# Mutating a minibinder against a Deinococcus DUF892 family protein

Target, a DUF892 family protein from Deinococcus (possibly one domain of it): MTQENGLTAPDLPQPLAVELDEATWEEFLDRSARWFGQVRAAQSAYRQLAEDVLAQMHEPHLRHRLEEVVETARRHEAQVDALYRAIGREPPGTGLLDVGGQLLTKGREALGTLQGLASGAEGWWDDLLQLFLASLNAVSAFSAAEQLGFALGLREIVDITYPITLEKFKQHRMLQEITLELVPLAILYRSGV

Starting minibinder, 63 residues: MILLKNLSDEDLYFLYKQLTRFLMKDFGLSEEEAKIVAKKVIELYKENSGKKHFVIVILFFPN

Backbone model:
Amino acid sequence: MTQENGLTAPDLPQPLAVELDEATWEEFLDRSARWFGQVRAAQSAYRQLAEDVLAQMHEPHLRHRLEEVVETARRHEAQVDALYRAIGREPPGTGLLDVGGQLLTKGREALGTLQGLASGAEGWWDDLLQLFLASLNAVSAFSAAEQLGFALGLREIVDITYPITLEKFKQHRMLQEITLELVPLAILYRSGV
Amino acid sequence: MILLKNLSDEDLYFLYKQLTRFLMKDFGLSEEEAKIVAKKVIELYKENSGKKHFVIVILFFPN
């Protein structure tokens, strides 16, 4: 049997190289920078929500794990500026609107609407669930930036994003475990943690 | 800026490794499948090294 079992050209992704003129290349870098703004927004929302959730937790082992999430989120947020520089762009100045705060506010408003539709869970757990969902948004934003690194042939973007995505996936899974572990406390007993 | 420089052999090896892992992790390819696709991308980087600018597009939808 062939060593290429099931791996013919129709069954595999097909990479293509597309030559660009200077103007199109510069526009693609600008579009990448716009995405890095989304990365910053997703990361900032995740970090702020992690801080808010930690403030509601009292159990020492849970606090310790969430403190690690907060410290990791702060470190990852600090690396976003490097993505802009990797494509020869300047990160936004201090006059940038707090897009992360705006994203967090919109997320909480949507969650509040769901609570008005009888969520049935404690507010600290609703916030924890939102943090778990925000972790996926954040890792997805950085993963898209990583793909831009491969598409543009820019090693430095991949060098920055690869370790971040690994750490975020690990913590995303941990947040899922914590969220599910606490369901009886949040929904059945309606108590604090 | 450094964006105009050709990729070194070290850069190509790094990109090969990380793209292989990316394809396995995020697109569910087997290690063998991911290596085949990643090698094709690396060859495209090499084949287009004389061009000033290019982008790699990976098509994931079969015919």

The binder's strand paired with the target's strand at Gln14 to Glu19, while its second helix covered target Leu12, Pro13 and Pro15. Its first helix lay across a helical surface that included target Glu146, Phe150, Arg155 and Tyr162. All structures and outcomes here were predicted by computation, and none was measured.

Each round began from the best design so far, called the parent.

## Round 1: positions 19 and 54

With leucine 19 to tyrosine and phenylalanine 54 to methionine engineered in, the binder was predicted to be a far looser partner. The complex could not be placed reliably, so no new contacts could be read. Binder Leu19 had rested against target Phe150, while Phe54 had only grazed the target's strand. Neither mutation could be blamed alone, and both were dropped.

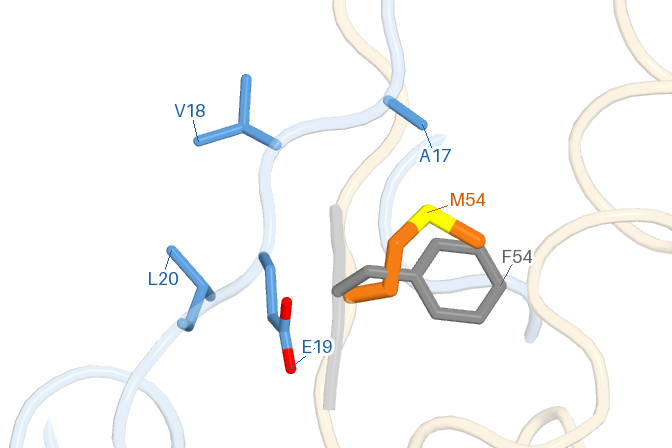
Phenylalanine 54 to methionine, with the old side chain gray, the new one orange, and target Ala17, Val18, Glu19 and Leu20 blue. Only one of the repeated predictions is pictured each time, with dashes for its possible hydrogen bonds; the text follows the consensus of the predictions, so the two can differ.

## Round 2: position 45

Once tyrosine 45 to phenylalanine was made, predicted binding was poorer. The ring still met target Gly153, but removing the hydroxyl removed a hydrogen bond to the backbone of target Phe150. That bond probably helped seat the binder's second helix. The parent was kept.

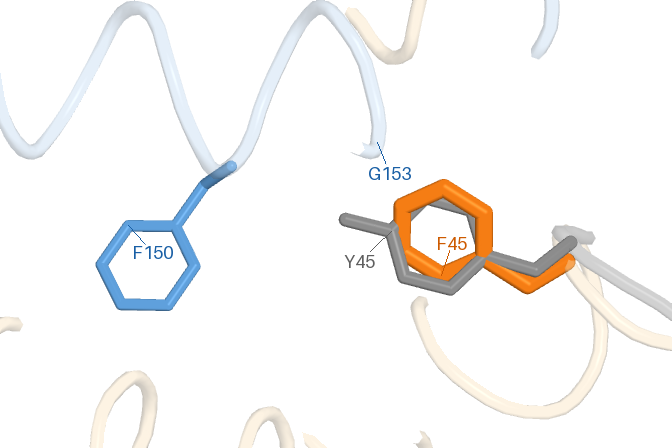
Tyrosine 45 to phenylalanine, beside target Phe150 and Gly153.

## Round 3: positions 45 and 59

Adding tyrosine 45 to tryptophan and leucine 59 to threonine made modelled binding much weaker. Binder Trp45 touched target Phe150 and Gly153 without the tyrosine's hydrogen bond. Binder Thr59 kept the strand pairing and added a hydrogen bond to the backbone of target Gln14, but gave up hydrophobic contact with Leu16. Either loss may have mattered, and the pair was discarded.

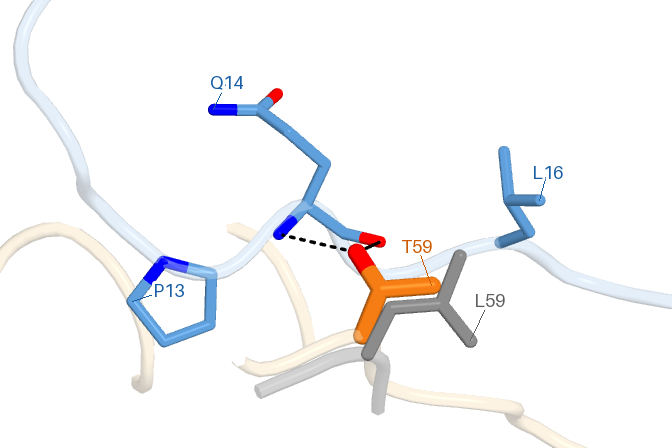
Leucine 59 to threonine, near target Pro13, Gln14 and Leu16.

## Round 4: positions 3 and 58

With leucine 3 to phenylalanine and isoleucine 58 to valine introduced, computed affinity held about steady. Binder Leu3 had no lasting contact, and Phe3 only brushed target Leu154. At binder position 58, contact shifted from target Pro15 to Pro13, plausibly an even exchange. The parent stayed.

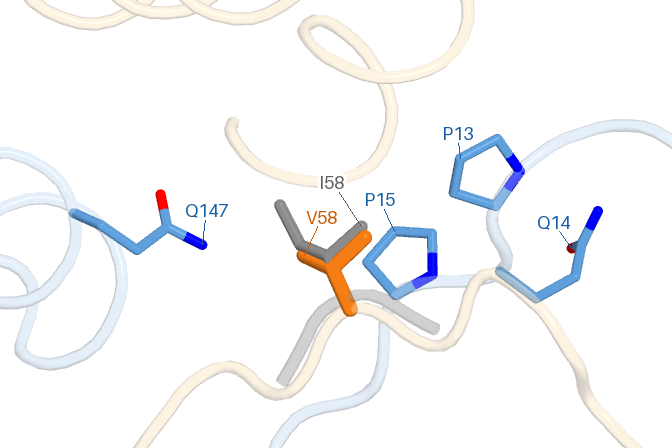
Isoleucine 58 to valine, with target Pro13, Gln14, Pro15 and Gln147.

## Round 5: positions 25 and 58

When lysine 25 to arginine and isoleucine 58 to tyrosine were put into the binder, predicted affinity rose. Lys25 had hardly reached the target, whereas Arg25 formed a salt bridge with target Glu146, hydrogen-bonded to Thr165 and lay against Phe169. Binder Tyr58 spanned target Pro13 as well as Pro15, as suits an aromatic ring among prolines. The gain could not be apportioned, and both mutations entered the new parent.

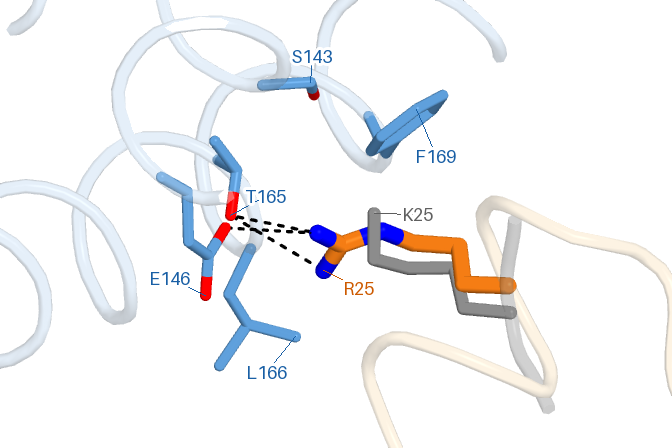
Lysine 25 to arginine, with target Glu146, Thr165 and Phe169.

## Round 6: position 19

In simulations of the complex, the leucine 19 to lysine variant bound far less favorably than the parent. Lys19 still touched target Phe150 and hydrogen-bonded to Gln147, but binder Phe22 lost contact with target Glu146 and Phe150. A charge in this hydrophobic cluster probably cost more than the new bond repaid. Leucine was retained.

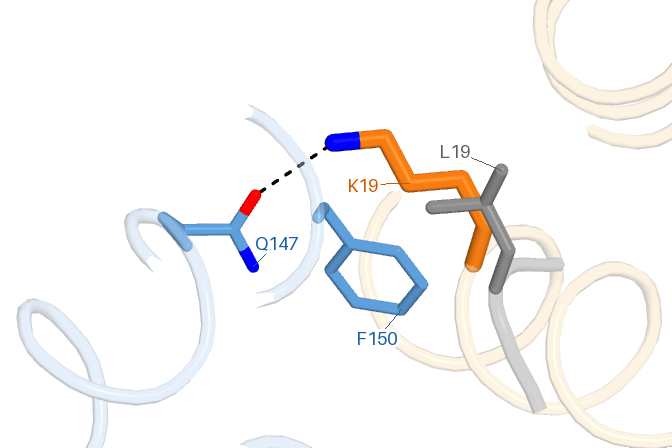
Leucine 19 to lysine, beside target Gln147 and Phe150.

## Round 7: position 56

Engineering in isoleucine 56 to tyrosine gave the target a looser predicted partner. Binder Ile56 had contacted target Ala17 and Ala151, with a backbone hydrogen bond to the latter. Tyr56 touched target Val18 and Ala151 without that bond, suggesting that the larger ring fitted awkwardly between the target's strand and helix. It was not kept.

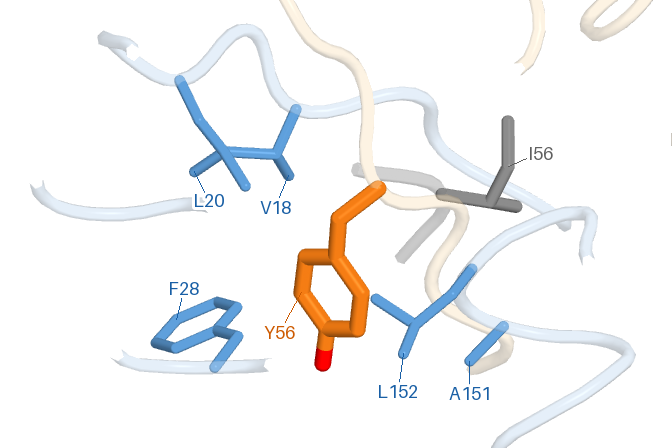
Isoleucine 56 to tyrosine, with the old binder laid onto the new pose, near target Val18, Ala151 and Leu152.

## Round 8: positions 18 and 56

With glutamine 18 to glutamate and isoleucine 56 to tyrosine made together, binding was expected to be poorer. Binder Glu18 reached target Phe150 and Val158 as well as Tyr162, perhaps at the cost of partly burying a charge. This time Tyr56 kept the isoleucine's contacts, backbone bond included, so loss of that bond could not explain both results. The parent stood.

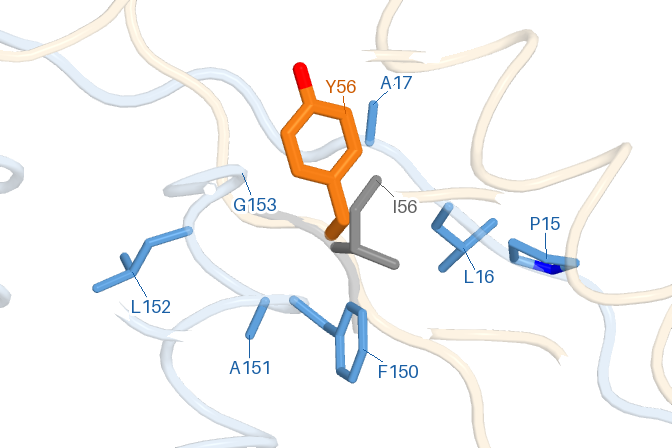
Isoleucine 56 to tyrosine, with target Leu16, Ala17 and Ala151.

## Round 9: position 58

Adding tyrosine 58 to arginine made predicted binding far weaker. Arg58 left target Pro13 and Pro15 for Leu16. Binder Phe27 and Leu29 also came away from target Pro13, and binder Leu59 lost its backbone bond to target Gln14. The proline patch, which had accepted isoleucine, valine and tyrosine, apparently needed an uncharged partner. Tyrosine stayed.

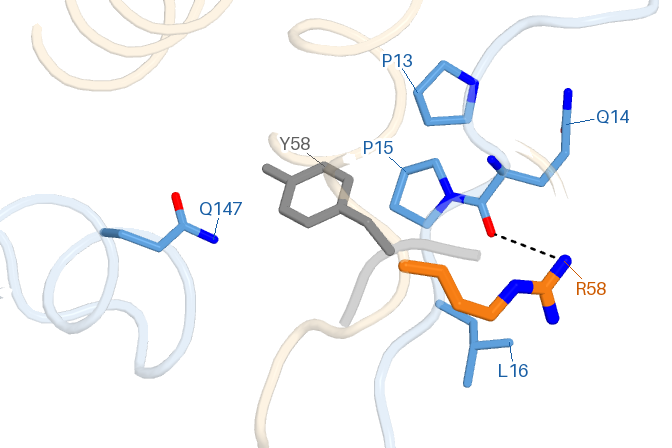
Tyrosine 58 to arginine, near target Pro13, Pro15 and Leu16.

## Round 10: position 29

With leucine 29 to asparagine introduced, computed affinity fell. The leucine had covered target Pro13, whereas the polar asparagine only skimmed Leu12. Binder Phe27 lost hold of that proline too, again suggesting that nonpolar cover mattered there. The mutation was dropped.

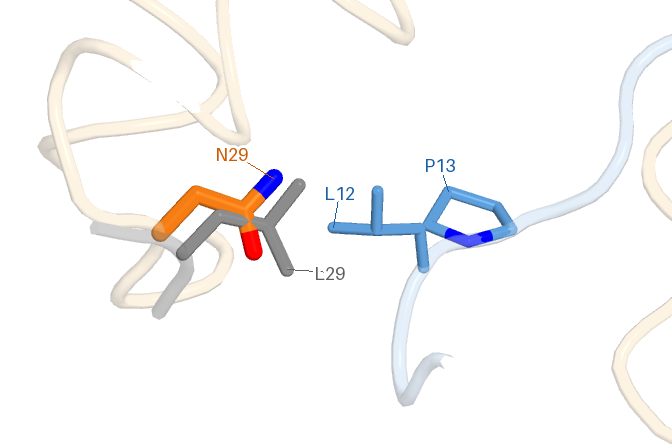
Leucine 29 to asparagine, beside target Leu12 and Pro13.

## Round 11: positions 25 and 57

When arginine 25 to leucine and valine 57 to phenylalanine were put in, modelled affinity fell. Binder Leu25 kept contact with target Phe169 but lost the polar links to Glu146 and Thr165. Binder Phe57 preserved strand pairing and added side-chain contact with target Leu16 and Val18. Lost polar bonding or extra bulk could have been responsible, and neither mutation was kept.

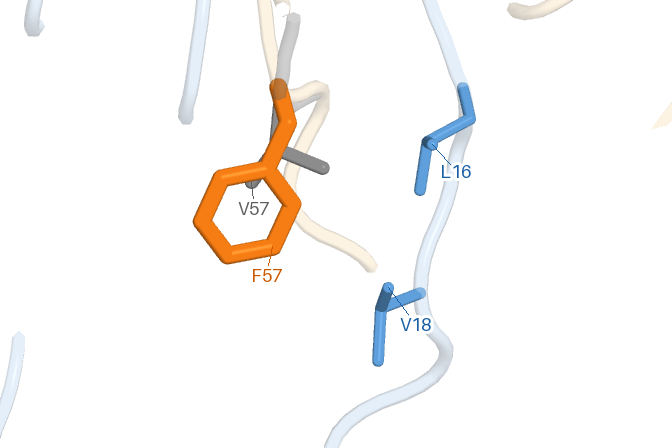
Valine 57 to phenylalanine, beside target Leu16 and Val18.

## Round 12: position 4

In simulations, the leucine 4 to tyrosine variant bound about as favorably as the parent. Both side chains lay against target Phe150 and the Gly153 to Arg155 stretch, and the backbone bond to Gly153 persisted. Tyrosine also reached target Val158, with no evident benefit, so the parent was unchanged.

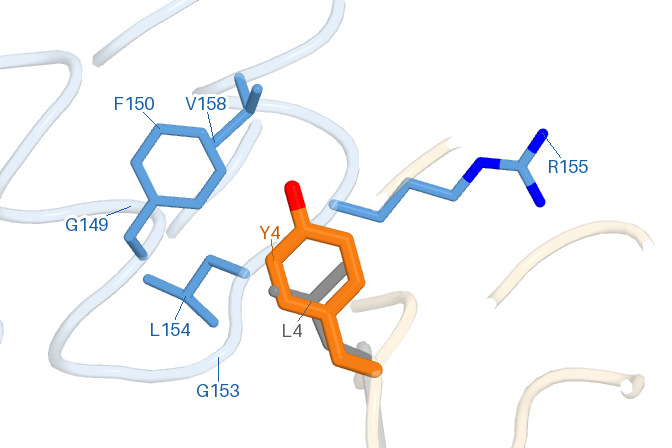
Leucine 4 to tyrosine, with target Phe150, Gly153, Arg155 and Val158.

## Round 13: position 55

With valine 55 to isoleucine engineered in, the binder was predicted to be a looser partner. Ile55 kept its backbone bond to target Val18 and reached Phe28, but both it and binder Ile56 lost their packing against target Ala151. The extra carbon may have disturbed a close fit. Valine was retained.

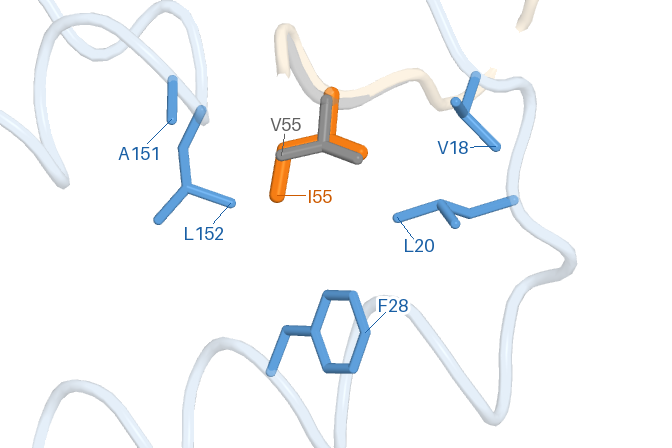
Valine 55 to isoleucine, among target Val18, Leu20, Phe28, Ala151 and Leu152.

## Round 14: positions 3 and 45

After leucine 3 to isoleucine and tyrosine 45 to lysine were made, predicted binding was much poorer. Binder position 3 went from glancing contact to nothing steady. Lys45 kept a hydrogen bond to the backbone of target Phe150, yet binder Ile56 and Leu59 lost packing against target Ala151 and Leu16, respectively. Tyrosine's ring may therefore have mattered alongside its hydroxyl, although lysine was not tested alone. Both mutations were discarded.

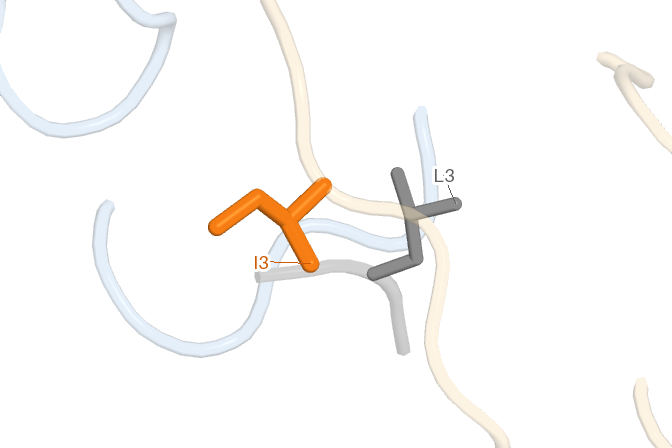
Leucine 3 to isoleucine, with the old binder laid onto the new pose and no target residue close enough to draw.

## Round 15: positions 41 and 51

Adding valine 41 to tyrosine and lysine 51 to glycine made computed binding weaker. Binder Tyr41 stayed on target Pro15, reached Phe150 and hydrogen-bonded to Gln147. Binder Gly51 gave up the lysine's contact with target Glu19. Crowding by the ring or a floppier loop might have outweighed the gains, but the contacts did not settle it. The parent was kept.

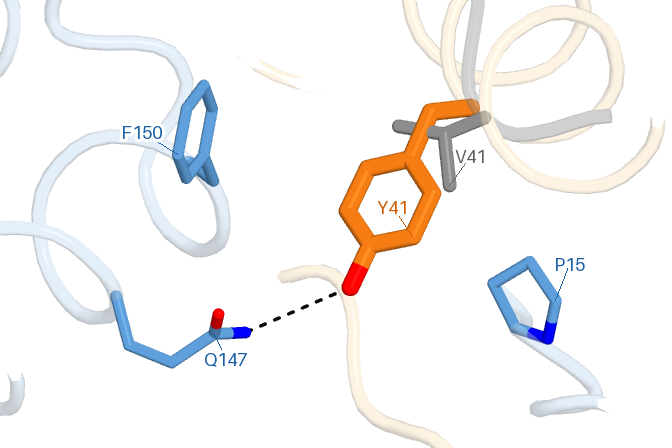
Valine 41 to tyrosine, with target Pro15, Gln147 and Phe150.

## Round 16: positions 15 and 25

With leucine 15 to glutamine and arginine 25 to glutamine introduced, predicted affinity rose. Binder Gln15 only grazed target Phe150, where leucine had sat firmly. Binder Gln25 lost the salt bridge to target Glu146 but kept the Thr165 hydrogen bond and Phe169 contact. Binder Asp26 gained a hydrogen bond to target Ser143, though it had also done so in round 11. The contacts did not readily explain the gain, and the pair became the new parent.

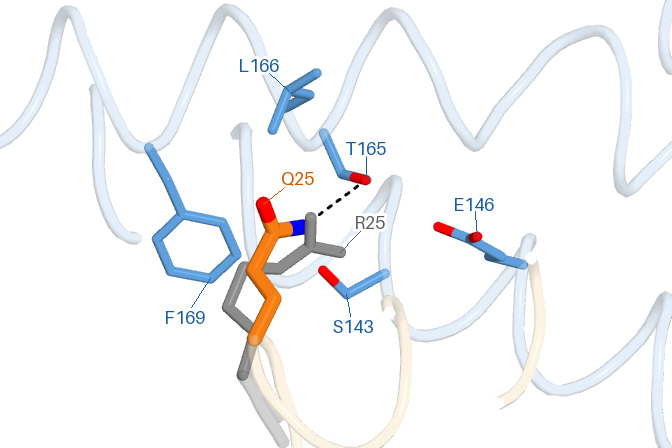
Arginine 25 to glutamine, near target Ser143, Glu146, Thr165 and Phe169.

## Round 17: position 4

When leucine 4 to methionine was put into the binder, modelled affinity rose. Met4 held the contacts with target Phe150, Gly153 and Arg155 and extended to Val158, while the backbone of binder Ile2 gained a hydrogen bond to target Glu156. Tyrosine had reached Val158 without benefit in an earlier parent, so methionine's slim, flexible chain may simply have fitted better. The mutation was kept.

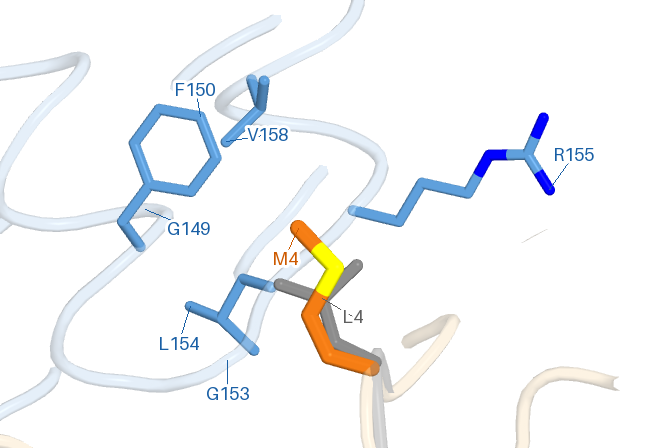
Leucine 4 to methionine, with target Phe150, Gly153, Arg155 and Val158.

## The final design and what the target favored

The best design came from round 17: MILMKNLSDEDLYFQYKQLTRFLMQDFGLSEEEAKIVAKKVIELYKENSGKKHFVIVYLFFPN

It differed from the start by leucine 4 to methionine, leucine 15 to glutamine, lysine 25 to glutamine and isoleucine 58 to tyrosine. It was predicted to bind far better, with a confidently modelled interface.

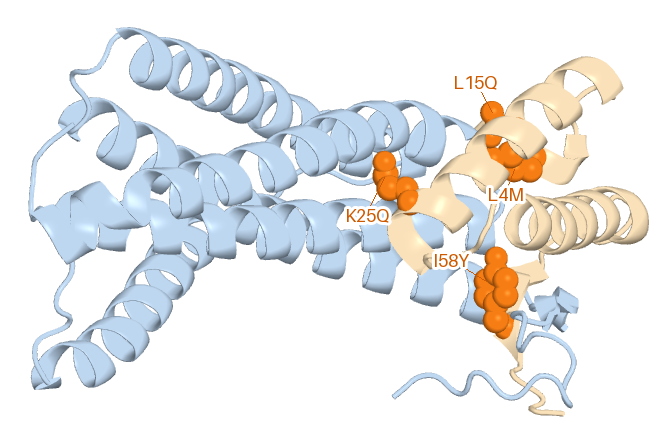
The final complex, with the target pale blue, the binder pale orange and side chains that differ from the start as orange spheres.

The predictions favored a binder strand paired through the backbones of Val55, Val57 and Leu59 to target Val18, Leu16 and Gln14. Near target Ala151, compact branched side chains did best, and enlarging binder Val55 or Ile56 lowered predicted affinity. Target Pro13 and Pro15 favored nonpolar or aromatic cover from binder Leu29 and Tyr58, where asparagine and arginine, respectively, fared worse.

Around target Phe150, the predictions favored a flexible hydrophobic methionine at binder position 4, leucine at 19, and tyrosine at 45 with its hydrogen bond to the target backbone. Binder Phe22 completed this cluster but was never varied. Glutamines at binder positions 15 and 25 were favored as a pair, so a salt bridge to target Glu146 appeared dispensable.

The predictions argued against charge in the hydrophobic patches, extra bulk near target Ala151 and removal of the binder's Tyr45 hydroxyl, even when such changes brought new contacts.